# Mutating a minibinder against PaRep2b

Target, the PaRep2b protein of *Pyrobaculum aerophilum*: MPAGLWRLVELSRQGADWANKALKRLEEIARARGFSDLLEEYLKPAMEAETADPRGLVVEDAERGIRAVVKDVRVIQEGGRPRVVVEYEVNGRVESFSFIWGVTTKEVVTASVKLNDERALVLAALTGDKTIRGKRGIMRLYAKHLFALAKYRGVGWELLRWYAEVMKE

Starting minibinder, 85 residues: MRRRRETITERDGRVVVRLGDFEESFAIDDPRLALLAIVLFFASVGKRDPDGVREGRAKADAIMAAEGLSPESRRRLLDAFFPRA

Predicted complex (target, then binder):
């Protein structure tokens, strides 16, 4: 993964004019040399990082009588591993759940999360993965879910930095 | 599997790039910063096998040469970011 390239995007988003100029020149060269599509693919996680705010997202499952509102999504560092914490409100009560990201001995990025109907509904909405709805028990999340969560403010750069560190060749 | 992460920082009006023993300092308006971005890109996008590494290195080298970077400067960047035999 292009950790250094993603770092340039992060610096540009923080207002580093030189990083923005370097990225624009890279895009010009990519266009002239015919690799714009590949560059865009590699930049996409960083370009989308922290562009969305999950707070206030309303999710509903009418069949189960569930209406939840996302209150917060954040990251806590635990022993060099990011733990994602999700808080939501349902029927006037505030609930939370979390899952910690890791890498297997086979180099697979994953997290395990214990689901019930409410958590599955909320997590499906946050990740955009509809197959999570209705899941119960332990479910494994993969890199696609990490990248989906990385779009959220307060979460994205922490997840992307960790991912790039563990998946660097 | 885990490799040392490069650091890219701004210090005293310069961009400092470090990776292992490699360190280079660039003026903030140095046009070579885009060429660094080229190296970062091609070192990352190739397959991990030797042919993929060789192809990525060659592409980065050709682009840097076309942009006017000296053979010594190109070798220095390429050696830092691409695995050696």
């Amino acid at each position: 993964m292009p950790a250094g390239l993603w770092r340039l995007v992060e610096l540009s988003r923080q207002g580093a004019d030189w990083a923005n100029k370097a990225l624009k020149r890279l895009e010009e060269i990519a266009r002239a040399r015919g690799f714009s599509d590949l560059l865009e693919e590699y930049l996409k996680p960083a370009m989308e990082a922290e562009t969305a705010d999950p707070r206030g997202l309303v999710v509903e499952d009418a069949e189960r009588g569930i209406r939840a509102v996302v209150k917060d999504v954040r990251v806590i560092q635990e022993g060099g591993r990011p733990r994602v914490v999700v808080e939501y409100e349902v029927n006037g009560r505030v609930e939370s759940f979390s899952f910690i990201w890791g890498v297997t001995t086979k180099e697979v990025v994953t997290a395990s999360v214990k689901l019930n109907d409410e958590r599955a509904l909320v997590l499906a909405a946050l990740t955009g993965d509809k197959t999570i709805r209705g899941k119960r028990g332990i479910m494994r999340l993969y890199a696609k879910h990490l990248f989906a969560l990385a779009k959220y403010r307060g979460v994205g750069w922490e997840l992307l930095r960790w991912y790039a560190e563990v998946m660097k060749e | 599997m885990r490799r040392r992460r490069e650091t890219i920082t701004e210090r005293d009006g310069r961009v400092v790039v470090r990776l292992g023993d490699f360190e280079e300092s660039f003026a903030i308006d140095d046009p070579r910063l885009a060429l660094l971005a080229i190296v970062l890109f091609f070192a990352s996008v190739g397959k991990r096998d030797p042919d993929g590494v060789r192809e990525g290195r060659a592409k980065a080298d050709a682009i840097m040469a076309a942009e006017g970077l000296s053979p010594e400067s190109r070798r220095r960047l390429l050696d830092a970011f691409f695995p050696r035999a």

The site is mostly helical. The target presents hydrophobic L5, L8, W18, L26, I29, F35, L38, L39 and Y42, with R25 and R33 nearby and a charged stretch at its C-terminus. The binder meets it with two helices, two strands and their loops.

All structures and binding outcomes here are computational estimates, and none has been measured. Each variant is compared with its parent, the best design so far, and every mutation is in the binder.

## 1. R3Y, I38W, L40Y

Binder R3 grazes target K168 and E169, while in helix 1, I38 lies against target L26 and I29, and L40 against G4 and L8. What do three aromatic replacements do?

They are predicted to be severely damaging, and no reliable binding pose emerges. The larger rings on helix 1 may crowd the interface, though no single mutation can be blamed.

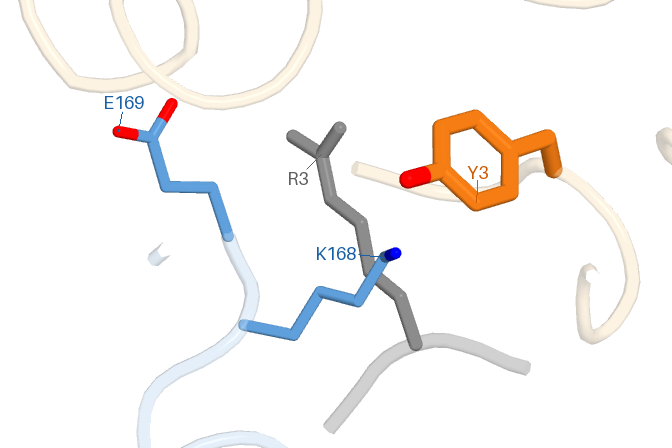
R3Y is laid onto the parent's pose near target K168 and E169, with the old side chain gray, the new one orange and the target residues blue. Dashes in these pictures mark polar contacts in a single prediction; the discussion ignores those that don't recur across predictions.

## 2. V15M, L40Y

Binder V15, in strand 2, touches target W18, and L40 meets target G4 and L8. What happens when both grow?

Predicted binding is greatly reduced, with no dependable pose. Both variants so far share L40Y, suggesting that a rigid ring fits poorly against target G4, but V15M could also contribute.

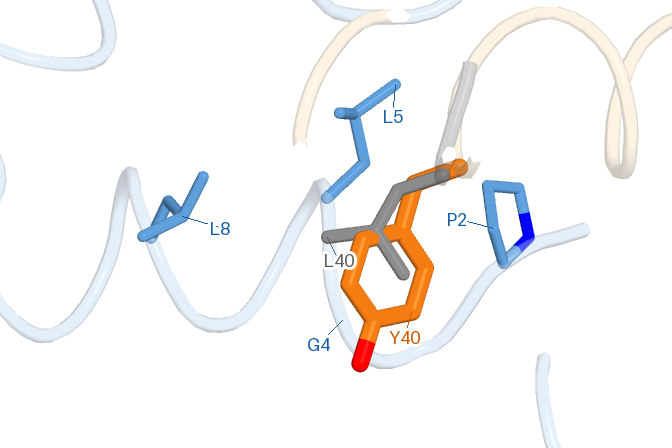
L40Y is shown with target P2, G4, L5 and L8.

## 3. R5L, A37K, R48P

In the binder's loops, R5 sits near the like-charged target R161, and R48 forms a salt bridge with target E107. A37, in helix 1, contacts target L26. How does this rearrangement of charges fare?

By the model, the variant is far less likely to bind, and its placement is uncertain. Burying a lysine among leucines is a plausible cost, as is removing the salt bridge.

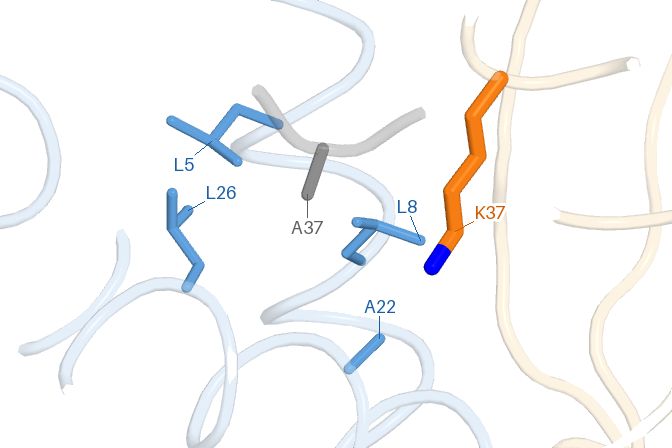
A37K is laid onto the parent's pose beside target L5, L8, A22 and L26.

## 4. L33M, I63W

Binder L33, in helix 1, touches target W18, while I63, in helix 2, rests on target I29 and F35. What follows from methionine and tryptophan here?

The pair is predicted to weaken binding sharply and yields no trustworthy pose. Tryptophan may be too bulky for the space that isoleucine fills.

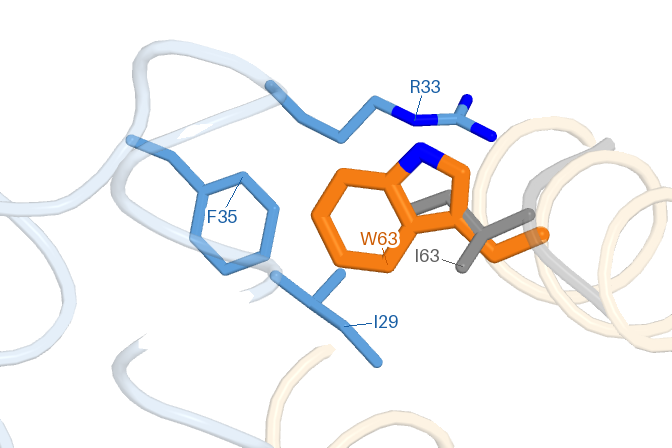
I63W is laid onto the parent's pose near target I29, R33 and F35.

## 5. F41L, A43R

In binder helix 1, F41 contacts target L5, F35, L38, L39 and Y42, whereas A43 has no lasting partner. What is the effect of shrinking one and charging the other?

Predicted binding is improved, and this variant becomes the parent. L41 keeps those contacts except L38, and R43 finds no steady partner. Binder F42 now reaches target L38, R5 meets target E165, and E67 pairs with target R33, although I8 leaves target W18. Leucine may let the helix settle better, but the two mutations are not tested separately.

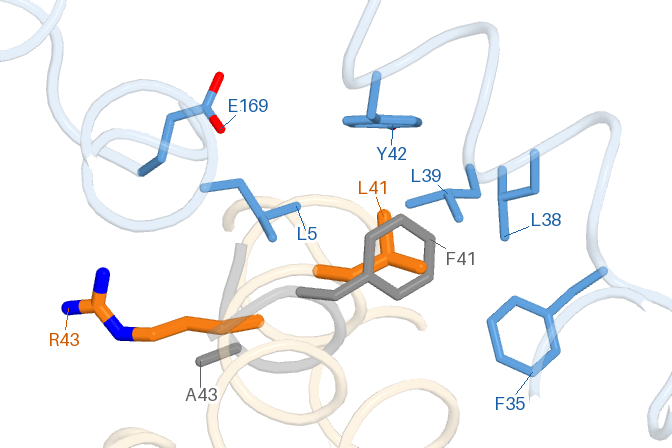
F41L and A43R are shown with target L5, F35, L38, L39, Y42 and E169.

## 6. L33W, A37Y

Binder L33 now only brushes target W18 and A22, and A37 touches target L26. How do large rings do at these positions?

They are predicted to be damaging. W33 contacts target A22 and R25, while Y37 meets target P2 and L5 instead of L26. Binder R3 gains polar contacts, but E10 loses its hydrogen bond to target W18, and R5 and E6 lose packing. The added bulk probably shifts the binder.

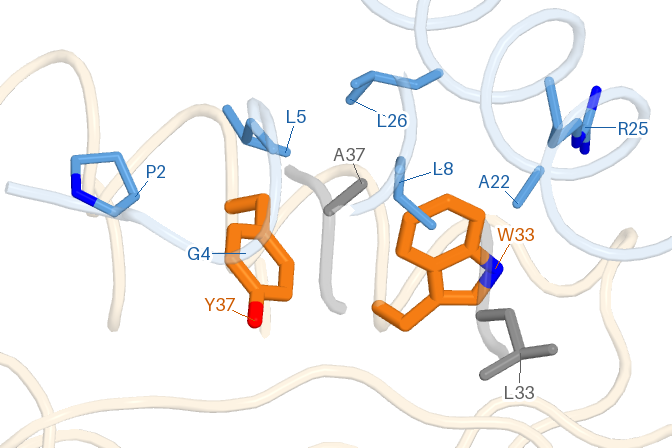
L33W and A37Y are shown with target P2, L5, A22, R25 and L26.

## 7. I28L, I38V, L40M

Binder loop residue I28 touches target W18, I38 contacts target L26, I29 and F35, and L40 lies over target G4. What comes of three hydrophobic exchanges?

Together they are predicted to be advantageous, and all three pass into the new parent. L28 and M40 keep the same partners, while V38 only skims its own. Flexible methionine may fit better over glycine, but the contacts do not explain the gain.

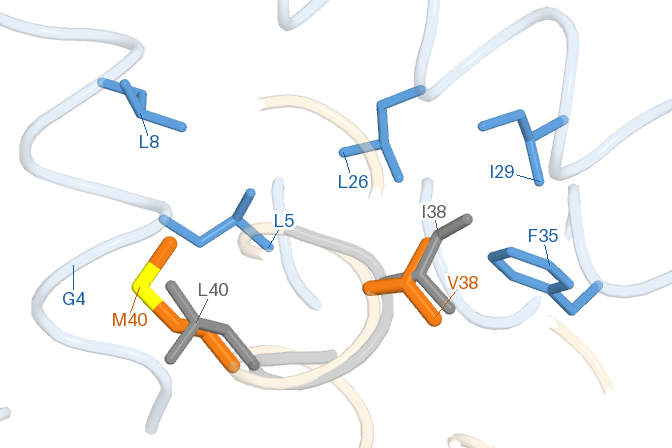
I38V and L40M are shown with target G4, L5, L8, L26, I29 and F35.

## 8. E6S, S44A, E67I

Binder loop residue E6 hydrogen-bonds to the target's G4 backbone and pairs with its K168. S44, in helix 1, bonds to the target's M1 backbone and touches its P2 and Y42. E67, in helix 2, forms salt bridges with target R25 and R33. What if all three become less polar?

Predicted binding is strongly reduced. S6 bonds to the target backbone at G4 and E169, A44 retains only target Y42, and I67 touches only target I29. The lost salt bridges likely outweigh gains elsewhere, including one between binder R48 and target E169.

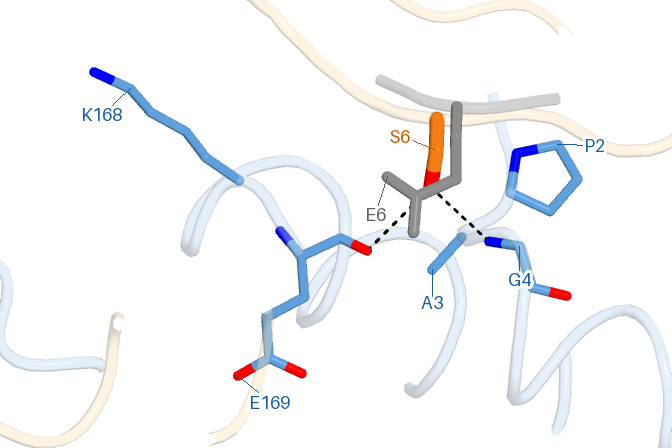
E6S is shown with target P2, A3, G4, K168 and E169.

## 9. A34L, V45D, E67M

In binder helix 1, A34 sits against target R25, and V45 against target L38 and Y42. Binder E67 pairs with target R25 and R33. How does the interface respond?

This combination is predicted to be highly damaging, leaving no credible pose. Crowding at 34, a charge on a hydrophobic patch at 45 and loss of the acid at 67 are all possible causes.

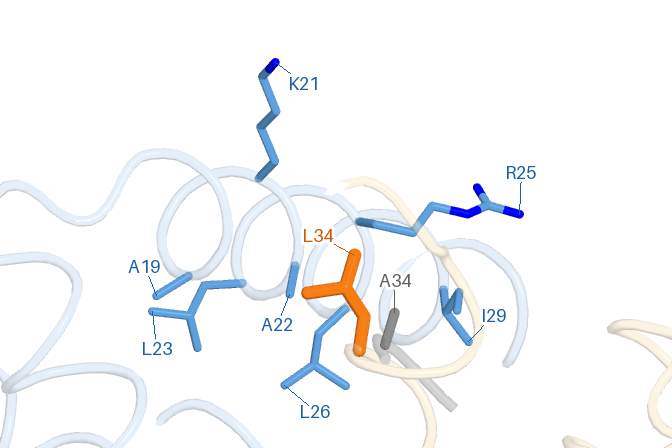
A34L is laid onto the parent's pose among target A22, R25, L26 and I29.

## 10. A37S, E67W

Binder A37 faces target L26, and E67 lies along target I29 while pairing with R25 and R33. What do serine and tryptophan bring?

The model makes binding much less likely and cannot place the binder reliably. As in the other variants at 67, the charge that complements the arginines is gone. A hydroxyl at 37 may also suit its leucine neighbors poorly.

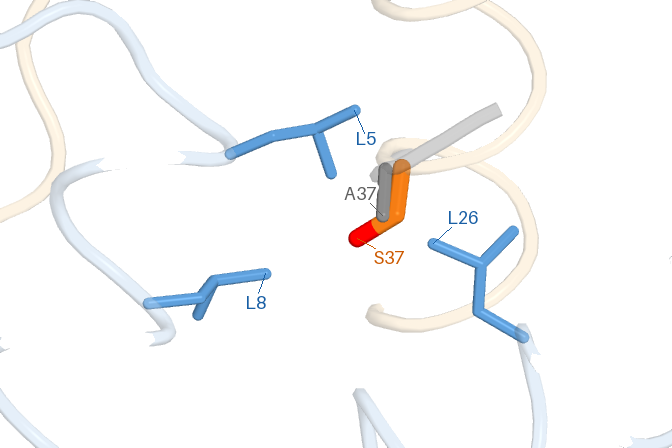
A37S is shown with target L5, L8 and L26.

## 11. M1L, R5Y

In the binder's N-terminal loop, M1 grazes target E169, while R5 forms a salt bridge with target E165 and touches K168. What does replacing them do?

The mutations are predicted to be tolerated, with no clear gain, so the parent stays. L1 has no lasting contact, and Y5 rests against target E165 with a hydrogen bond that may compensate for the salt bridge.

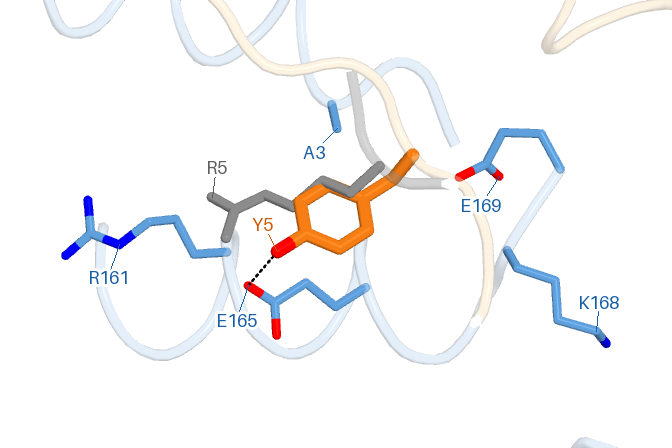
R5Y is shown with target A3, R161, E165, K168 and E169.

## 12. E10D, L33F

Binder E10, in strand 1, lies against target W18 and hydrogen-bonds to it, while L33 lightly touches target W18 and A22. How do a shorter acid and an added ring fare?

They are predicted to weaken binding. D10 keeps only the hydrogen bond, and F33 contacts target L8, W18 and A22. Binder E6, I8 and S44 lose interactions near the target's N-terminus. As with tryptophan, a ring at 33 may gain local contact at the expense of overall fit.

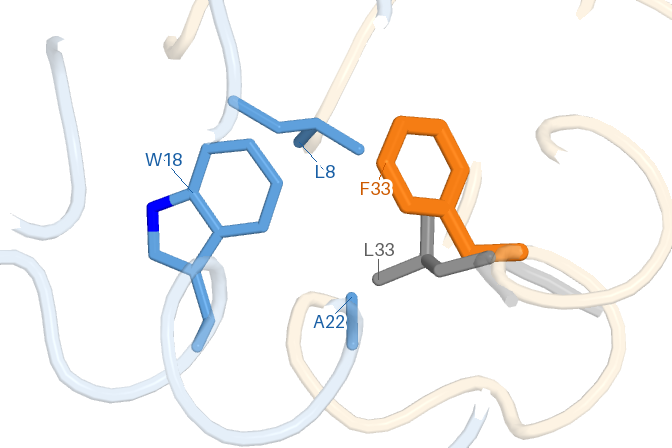
L33F is shown with target L8, W18 and A22.

## 13. S44A, V45I, R48G

Binder S44 bonds to the target's M1 backbone, V45 contacts target L38 and Y42, and R48 just reaches target M167. What results from changing all three?

Predicted binding is essentially unchanged, and the parent is kept. A44 touches target M1, P2 and Y42 without the hydrogen bond, I45 keeps valine's partners, and G48 has no steady contact. Binder R43 gains a salt bridge with target E169. The serine hydroxyl seems dispensable here, which shifts suspicion in variant 8 toward E6S and E67I.

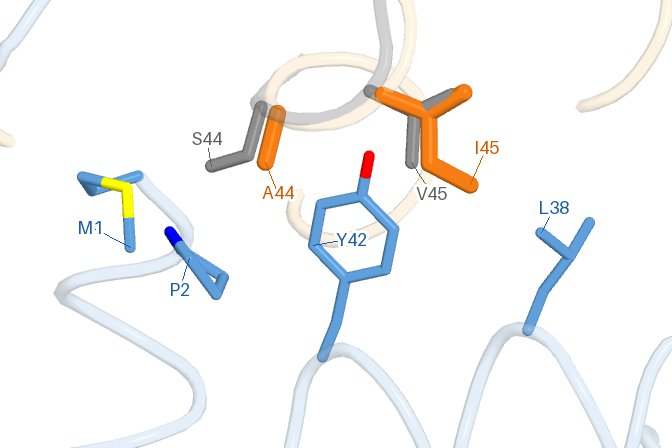
S44A and V45I are shown with target M1, P2, L38 and Y42.

## 14. L28F, A66M

Binder L28 touches target W18, while A66, in helix 2, contacts target R33 and hydrogen-bonds to it through its backbone. What do larger side chains change?

The pair is predicted to be roughly neutral and is not carried forward. F28 and M66 keep the same interactions, and binder R5 picks up target A3. These positions probably have room to spare, and a backbone bond needs no particular side chain.

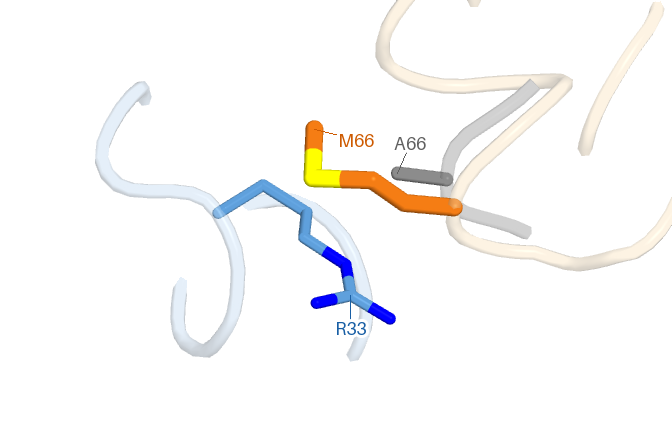
A66M is shown with target R33.

## 15. A34G, L41S

Binder A34 touches target R25, and L41 sits among target L5, F35, L39 and Y42. What happens when both shrink?

Predicted binding falls steeply, and no convincing pose remains. Serine probably leaves the hydrophobic pocket unfilled, unlike leucine or phenylalanine, and glycine may destabilize helix 1.

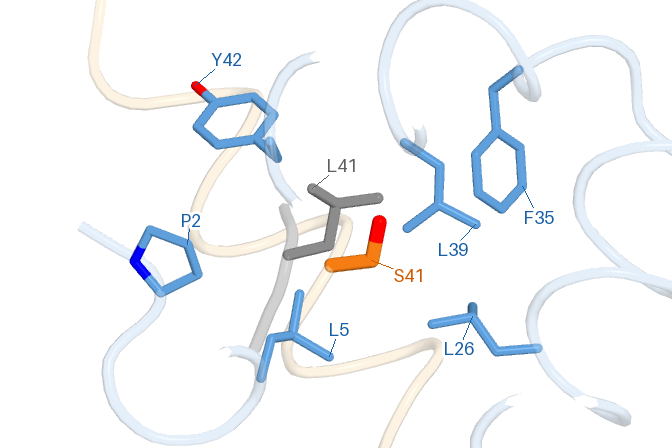
L41S is shown with target P2, L5, L26, F35, L39 and Y42.

## What the predictions favor

The best design is variant 7, which carries I28L, I38V, L40M, F41L and A43R. Its predicted binding is greatly improved over the start, and its interface is modelled with confidence.

Final sequence: MRRRRETITERDGRVVVRLGDFEESFALDDPRLALLAVVMLFRSVGKRDPDGVREGRAKADAIMAAEGLSPESRRRLLDAFFPRA

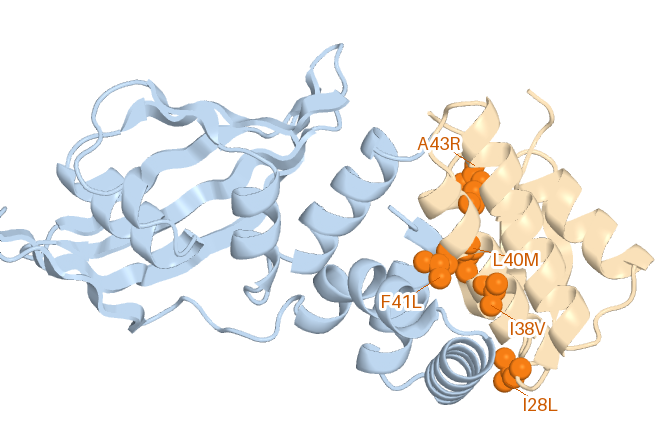
The final complex shows the target in pale blue and the binder in pale orange, with side chains that differ from the start as orange spheres.

Because mutations come in groups, preferences at single positions are inferences. The predictions favor a hydrophobic face of moderate bulk on binder helix 1: leucine at 41 in the target's L5, F35, L39 and Y42 pocket, F42 alongside, methionine at 40, valine at 38, valine or isoleucine at 45, and alanines at 34 and 37. Binder I63 adds cover over target F35, while I8, V15 and L28 surround target W18.

Around this core, they favor glutamates at binder 67 for target R25 and R33, at 6 for target G4 and K168, and at 10 for target W18. Binder positions 1, 5, 28, 48 and 66 appear more permissive. The predictions argue against aromatic rings at 33, 37, 38, 40 and 63, polar or charged side chains at 37, 41 and 45, and removal of the acid at 67.